# Reshaping a minibinder against a Bacillota flavodoxin

The starting design is a 63-residue minibinder that rests two helices and a C-terminal tail against a flavodoxin from Bacillota.

Target sequence: MKLICYYSYTGNTRALAYKIKEKYGYDICEIKPATPYSDDYDKVVNDAQEEVNMNYQPEIQDLGVNIYDYDTIILMTPVWWYTVASPVNTFLHKYDLKGKTIIPVATNGGWLGHTFEDIERISGANVKEVLSLKYNQDVLTEEDKFNDFLERIDD

Starting binder: QNIEKLSTEELLALLKEMHDAMKAADAAKDMENQKRYLNKFAAYYFVLKARGADLSDYPPPGR

Folding the sequences together gives this model.
């Protein structure tokens, strides 16, 4: 049974998560930081760098689902400074994900780095079908790549 | 170092150099050097950003 689990800063990642839900009807949950990030992108560029450098784990809200009911997690995150966004870092440390399959989807502007390696190392899960999707600001530049992924994820 | 005294052109070259060095260190799984180069990259990035330089090739957080 698959769960879509995502964090999104301004909505790019959320939009992709809901396209998967619309196509397949999987359960979906949002990873929500208890304290929202600023609407000022320039501030978030600075704050994200500090958080990543510190391996910071911001408090997150309750997921609204029992994560242990799902054997497969489609984990969707923007890339922050070469790794997962900080709220996703909290998610990965908070739950015991060993024995699960993770299908990670990373939204980025060309700065993927070691994001998938970090997801695998922190979670201890079986990481499969990794997908990196490049944006120019709010414009997905790799729509064909996402559409190909959509056609094959329900196998 | 007094990186604020460097020209914008010099800083852009250093930015690219550190970006390439980070990628090479990451590929080699040399996490100590990857972190060191990332810190230098970030220092150049923020000086350039304050000057209004074109950093569209280097958008650090996704959305």
């Amino acid at each position: 049974m698959k769960l879509i689990c995502y964090y999104s800063y301004t909505g790019n990642t959320r939009a992709l998560a809901y396209k998967i839900k619309e196509k397949y009807g999987y359960d979906i949950c949002e990873i929500k930081p208890a304290t929202p990030y600023s609407d000022d992108y320039d501030k978030v560029v600075n704050d994200a760098q500090e958080e990543v450098n510190m391996n910071y784990q911001p408090e997150i809200q309750d997921l609204g689902v029992n994560i242990y009911d799902y054997d497969t997690i489609i984990l969707m995150t923007p890339v922050w400074w070469y790794t997962v966004a900080s709220p996703v870092n909290t998610f990965l440390h908070k739950y015991d994900l060993k024995g699960k399959t993770i299908i990670p989807v990373a939204t980025n502007g060309g700065w993927l780095g070691h994001t998938f390696e970090d997801i695998e190392r922190i979670s201890g899960a079986n990481v499969k079908e990794v997908l990196s999707l490049k944006y120019n600001q709010d414009v997905l530049t790799e729509e064909d790549k996402f559409n190909d992924f959509l056609e094959r994820i329900d196998d | 170092q007094n990186i604020e005294k460097l020209s914008t052109e010099e800083l852009l070259a250093l930015l690219k150099e550190m970006h390439d060095a980070m990628k090479a260190a990451d590929a080699a799984k040399d996490m100590e050097n990857q972190k060191r180069y990332l810190n230098k990259f970030a220092a150049y990035y923020f000086v350039l950003k304050a000057r209004g330089a074109d950093l569209s090739d280097y958008p650090p957080p996704g959305r």

The binder's first helix meets target Tyr82 and Trp111. Its second surrounds target Trp81 and reaches the helix bearing target Asp42 and Gln49. The tail forms backbone hydrogen bonds with the target's Ser8–Thr10 and Val79–Trp81 stretches.

All structures and binding effects here come from evaluating computer models, with nothing measured. Each design is compared with the parent sequence, the best so far, and its swaps carry forward only if it improves on that parent.

## 1. What does threonine do at position 26?

Asp26Thr is predicted to strengthen binding and joins the parent sequence. On the first helix, aspartate only grazes target Gly113 and His114, whereas threonine rests against target Trp111, as binder Met22 now does too. An uncharged side chain with a methyl group probably suits this aromatic surface better.

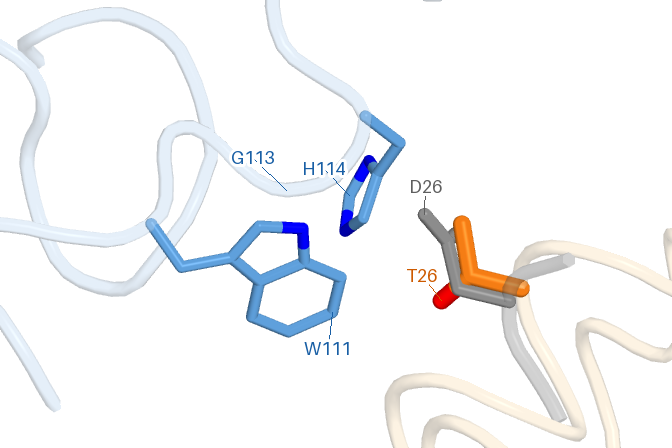
Asp26Thr is shown with the old side chain in gray, the new in orange, and target Trp111, Gly113 and His114 in blue. The close-ups each come from a single predicted structure, whose polar contacts are dashed; some don't hold up in repeat predictions, and the text doesn't count them.

## 2. How does histidine fare at position 59?

Pro59His is predicted to be neutral and is not kept. Both residues lie against target Gly109, so the polar ring finds no new partner for this part of the tail.

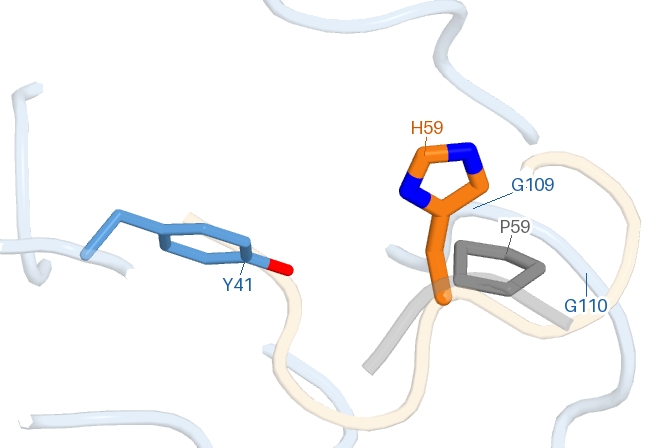
Pro59His appears with target Tyr41, Gly109 and Gly110.

## 3. What happens with asparagine at position 31?

With Met31Asn, the modelled interface deteriorates sharply. Methionine reaches from the second helix to target His114, while the shorter, polar asparagine makes no lasting contact. Binder Thr26 and Phe41 also lose target Trp111 and Tyr82, respectively, suggesting that the disturbance spreads.

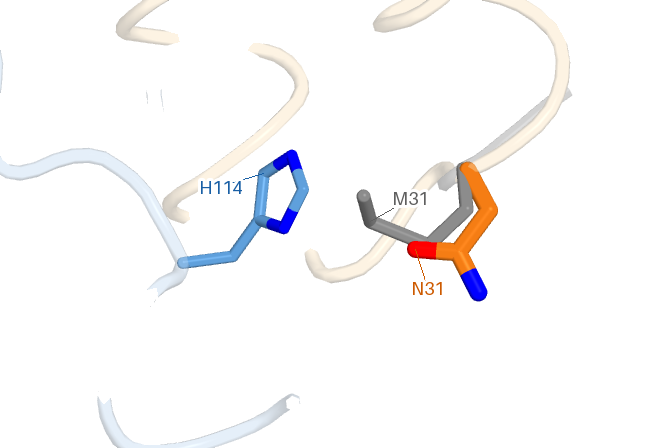
Met31Asn is drawn beside target His114.

## 4. How does methionine compare at position 41?

Phe41Met sends computed binding far down. The second-helix phenylalanine touches target Trp81 and Tyr82, but methionine keeps only the tyrosine, and binder Met22 and Thr26 leave target Trp111. A broad, rigid ring seems to fit among these aromatics better than a flexible chain.

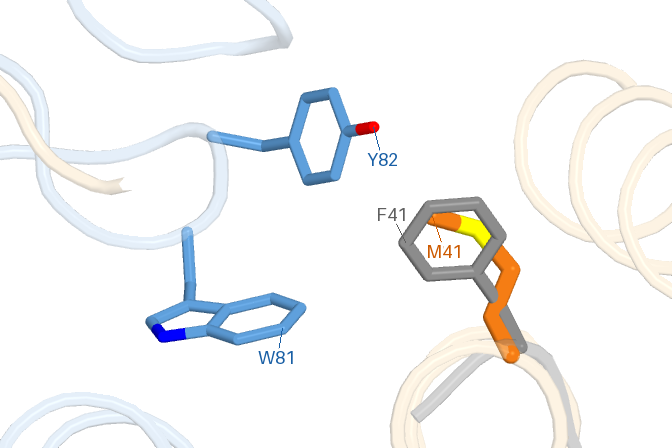
Phe41Met is shown with target Trp81 and Tyr82.

## 5. What does phenylalanine do at position 45?

Tyr45Phe leaves the modelled interaction about the same and is set aside. The second-helix ring still meets target Trp81 and now also touches target Val45. The tyrosine hydroxyl apparently contributes little.

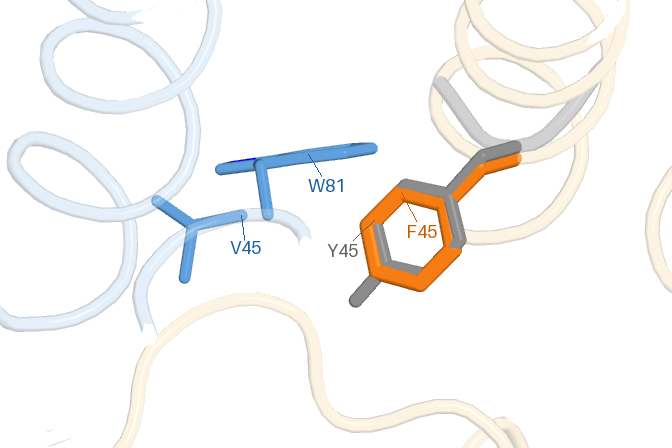
Tyr45Phe appears alongside target Val45 and Trp81.

## 6. What follows from leucine at position 46?

Phe46Leu is predicted to weaken binding greatly. From the second helix, phenylalanine spans target Val45, Asn46, Gln49 and Trp81, while leucine reaches only the asparagine. Being hydrophobic does not seem enough here without the ring's flat shape and reach.

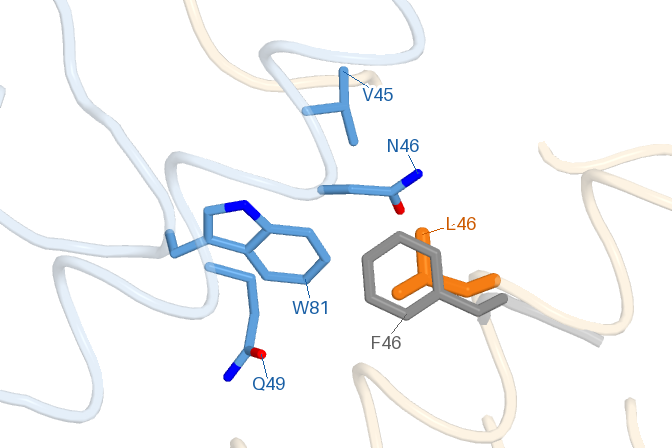
Phe46Leu is drawn with target Val45, Asn46, Gln49 and Trp81.

## 7. What does reversing the charge at position 23 do?

The modelled interaction gets much weaker with Lys23Glu. Both first-helix residues touch target Trp111, but binder Thr26 loses that tryptophan and binder Phe41 loses target Tyr82. An electron-rich indole ring may favor lysine's long chain and positive charge over a carboxylate.

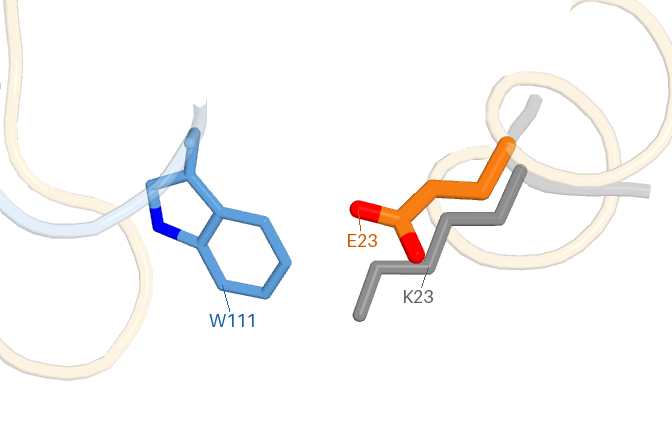
Lys23Glu sits next to target Trp111.

## 8. How do swaps at 19, 26 and 63 combine?

Together, His19Gln, Thr26His and Arg63Gly are predicted to be strongly deleterious. Binder Gln19 and His26 both give up target Trp111, although His26 touches target His114 and hydrogen-bonds to target Glu117 and the Gly113 backbone. The terminal glycine keeps arginine's backbone bonds but loses target Tyr41. Lost aromatic contact may outweigh the new bonds, though no single swap can be blamed.

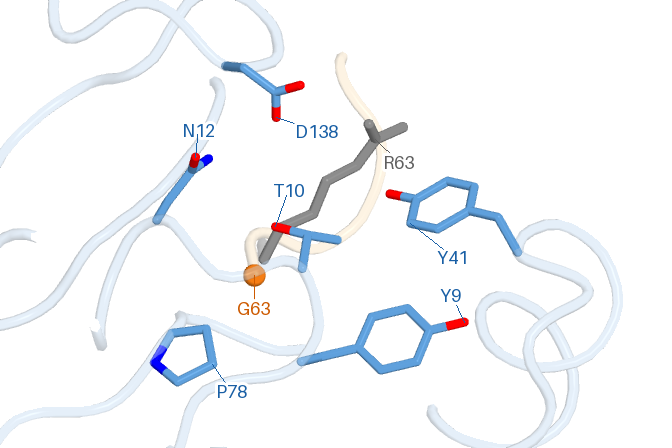
Arg63Gly is shown with target Tyr9, Thr10, Asn12, Tyr41, Pro78 and Asp138.

## 9. What happens with leucine at position 42?

Ala42Leu makes the modelled interface deteriorate severely. Alanine on the second helix tucks against target Gln49 and Trp81. The leucine version cannot be placed reliably, so its contacts are unknown, but crowding is a plausible cause.

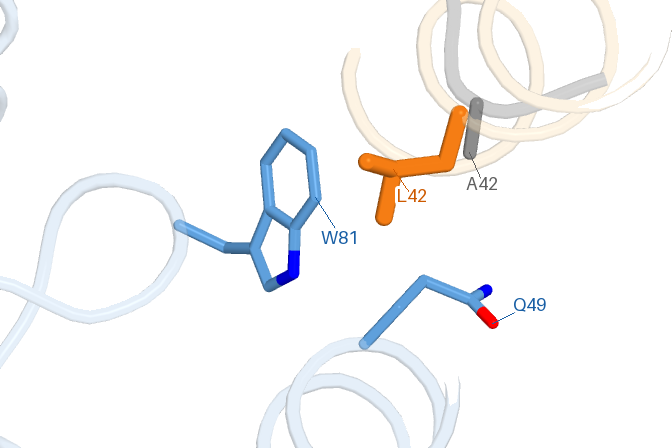
Ala42Leu appears with target Gln49 and Trp81.

## 10. How does leucine fare at position 31?

Computed binding goes down with Met31Leu, though less than with asparagine. Leucine keeps target His114, and binder Gln34 gains a hydrogen bond to it, but binder Phe41 again loses target Tyr82. Methionine's longer, unbranched chain may seat the second helix better than either replacement.

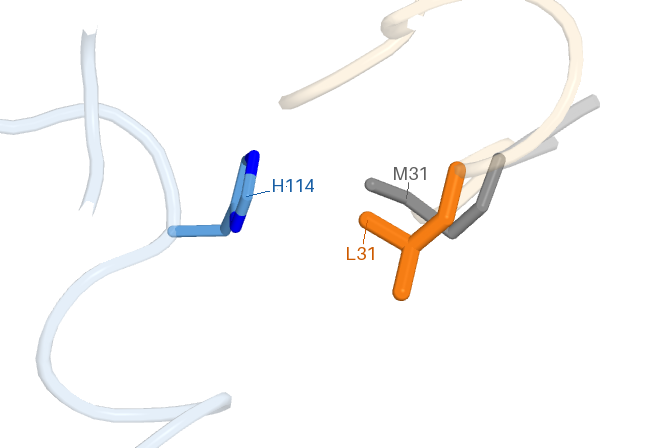
Met31Leu is shown beside target His114.

## 11. What does phenylalanine do at position 19?

The modelled interface improves with His19Phe, which enters the parent sequence. Histidine on the first helix touches target Trp111, while phenylalanine bridges it and target Tyr82. Binder Thr26 also gains target His114. The larger, nonpolar ring likely fills the space between the target's aromatics more fully.

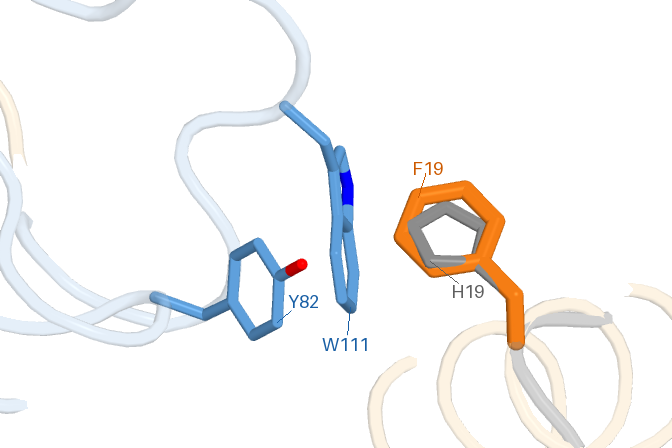
His19Phe is drawn with target Tyr82 and Trp111.

## 12. What follows from serine at position 38?

Leu38Ser is predicted to weaken binding markedly. Leucine on the second helix covers target Trp81 and Tyr82, and serine holds neither. Binder Ala42 and Pro60 lose target Trp81 too, including Pro60's backbone hydrogen bond. Leucine's hydrophobic bulk appears to anchor its surroundings.

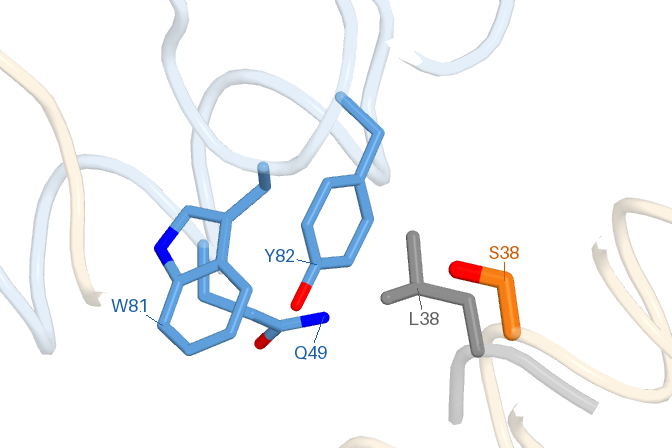
Leu38Ser appears with target Gln49, Trp81 and Tyr82.

## 13. How does asparagine compare at position 22?

With Met22Asn, computed binding drops steeply. The first-helix methionine touches target Tyr82 and Trp111, but asparagine retains only the tyrosine, and neighboring binder contacts with both rings fall away. A short, polar amide is probably a poor match for this hydrophobic patch.

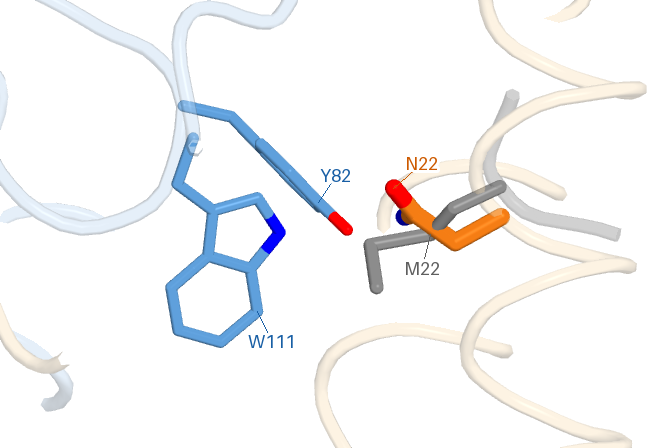
Met22Asn is shown with target Tyr82 and Trp111.

## 14. How do swaps at 39, 61 and 62 combine?

Asn39Gln, Pro61Phe and Gly62Asn together make the modelled interaction stronger, and all enter the parent sequence. Position 39, on the second helix, remains peripheral. In the tail, Phe61 gives up proline's backbone bond to target Tyr41 but keeps touching it, Val45 and Trp80, and adds target Tyr9, Val44 and Ala48.

Binder Asn62 preserves glycine's backbone bonds, hydrogen-bonds to target Thr107 and touches target Asn108. Binder Arg63 gains a salt bridge to target Asp138. A closer-fitting tail is a plausible explanation, but the individual contributions cannot be separated.

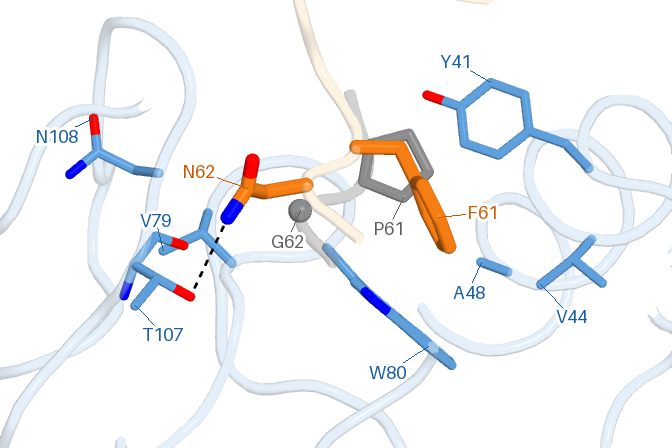
Pro61Phe and Gly62Asn are drawn with target Tyr41, Val44, Ala48, Val79, Trp80, Thr107 and Asn108.

## 15. What comes of changing 38, 46 and 62 together?

The combination of Leu38His, Phe46Tyr and Asn62Gln is predicted to be deleterious. Binder His38 loses target Tyr82, and binder Tyr46 loses target Val45 while hydrogen-bonding to target Asn46. Binder Gln62 reaches target Pro78 and Tyr135, trading the bond to target Thr107 for one to the Gln137 backbone. Reduced hydrophobic contact may be the cost, but no swap is tested alone.

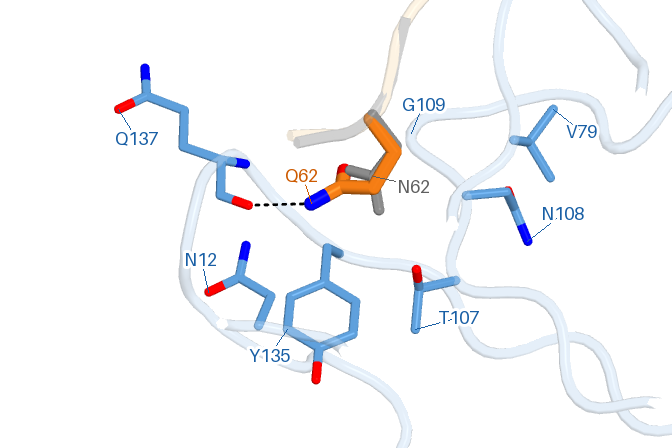
Asn62Gln appears with target Asn12, Val79, Thr107, Asn108, Gly109, Tyr135 and Gln137.

## 16. What does arginine do at position 29?

Computed binding is essentially unchanged by Lys29Arg, so lysine stays. Neither side chain makes a persistent target contact from this loop between the helices, and both carry the same charge.

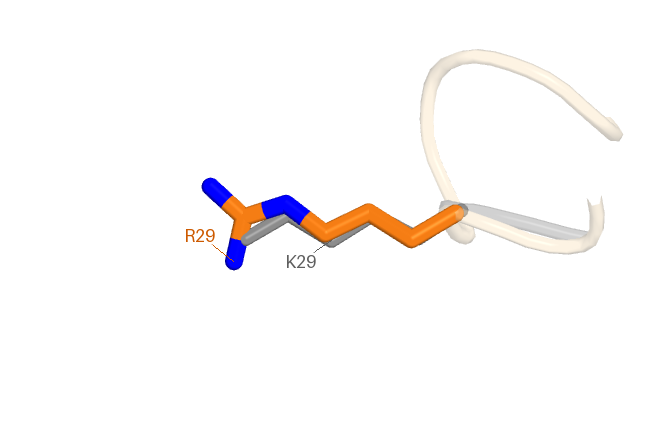
Lys29Arg is shown with no target residue close enough to draw.

## 17. How does histidine at 59 fare in the current parent?

This time Pro59His is predicted to be beneficial, and it is kept. The residue still just lies against target Gly109, but binder Tyr58 gains a backbone hydrogen bond to target Tyr82. Binder Asn62 eases away from target Thr107 and bonds to target Asn108 and the Val79 backbone.

Removing proline's constraint may let the remodelled tail settle. The contrast with design 2 suggests that the effect depends on the swaps adopted since.

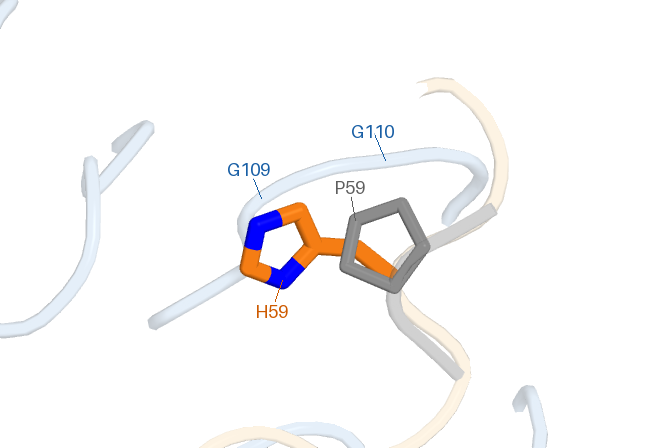
Pro59His is drawn beside target Gly109 and Gly110.

## 18. What happens with leucine at position 22?

Met22Leu is predicted to be neutral and is not adopted. Unlike asparagine, leucine keeps both target Tyr82 and Trp111, while contacts elsewhere show mixed gains and losses. Either hydrophobic side chain seems adequate here.

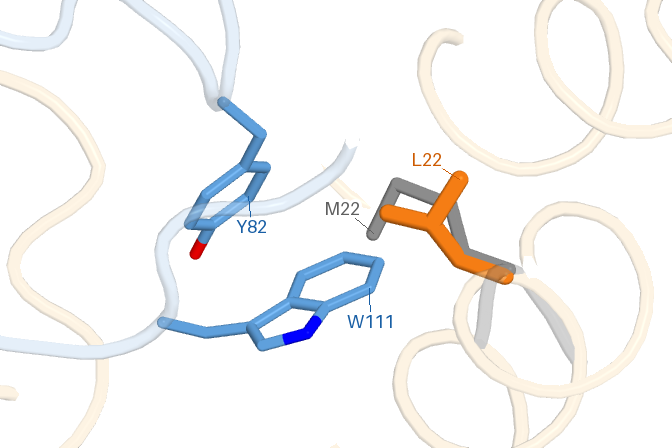
Met22Leu appears with target Tyr82 and Trp111.

## 19. How does threonine compare at position 46?

The modelled interface deteriorates with Phe46Thr. Threonine only brushes target Asn46 and gives up target Val45, Gln49 and Trp81. A new hydrogen bond from binder Gln39 to target Asn53 does not compensate. As with leucine, the missing ring is the likely reason.

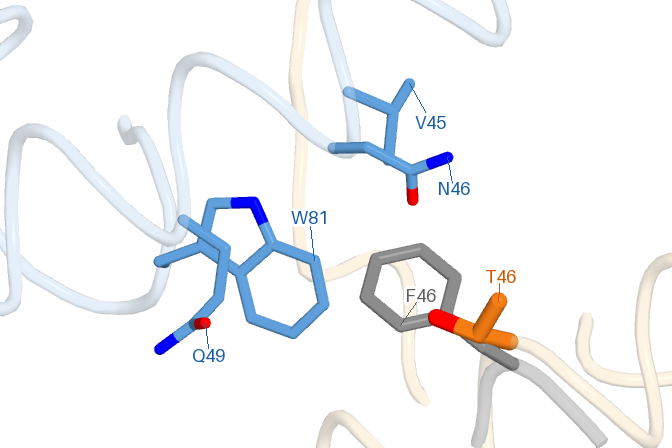
Phe46Thr is shown with target Val45, Asn46, Gln49 and Trp81.

## What does this target want from a binder?

Design 17 is the best overall, carrying His19Phe, Asp26Thr, Asn39Gln, Pro59His, Pro61Phe and Gly62Asn. Its predicted binding is far stronger than the starting design's, and its interface is modelled with confidence.

Final binder: QNIEKLSTEELLALLKEMFDAMKAATAAKDMENQKRYLQKFAAYYFVLKARGADLSDYHPFNR

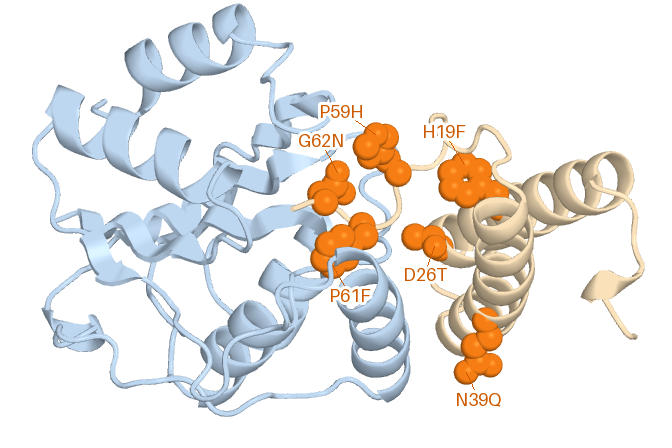
The final complex shows the target in pale blue, the binder in pale orange and the side chains changed from the start as orange spheres.

The predictions favor close, largely hydrophobic cover for target Trp81, Tyr82 and Trp111. On the binder's first helix, that means phenylalanine at 19, methionine or leucine at 22, lysine at 23 and threonine at 26. On the second, they favor methionine at 31, leucine at 38, phenylalanine at 41 and 46, a small alanine at 42, and tyrosine or phenylalanine at 45.

In the binder's tail, they favor retaining the backbone hydrogen bonds, with Phe61 in the aromatic-lined pocket and Asn62 beside target Asn108, though those two were only introduced as part of a group. His59 helps in that later setting, and binder Arg63 pairs with target Asp138.

The predictions disfavor short polar residues at binder positions 22, 31 and 38, negative charge at 23, extra bulk at 42, and removing the rings at 41 or 46. In these models, new hydrogen bonds generally fail to make up for lost contact with the target's aromatic rings.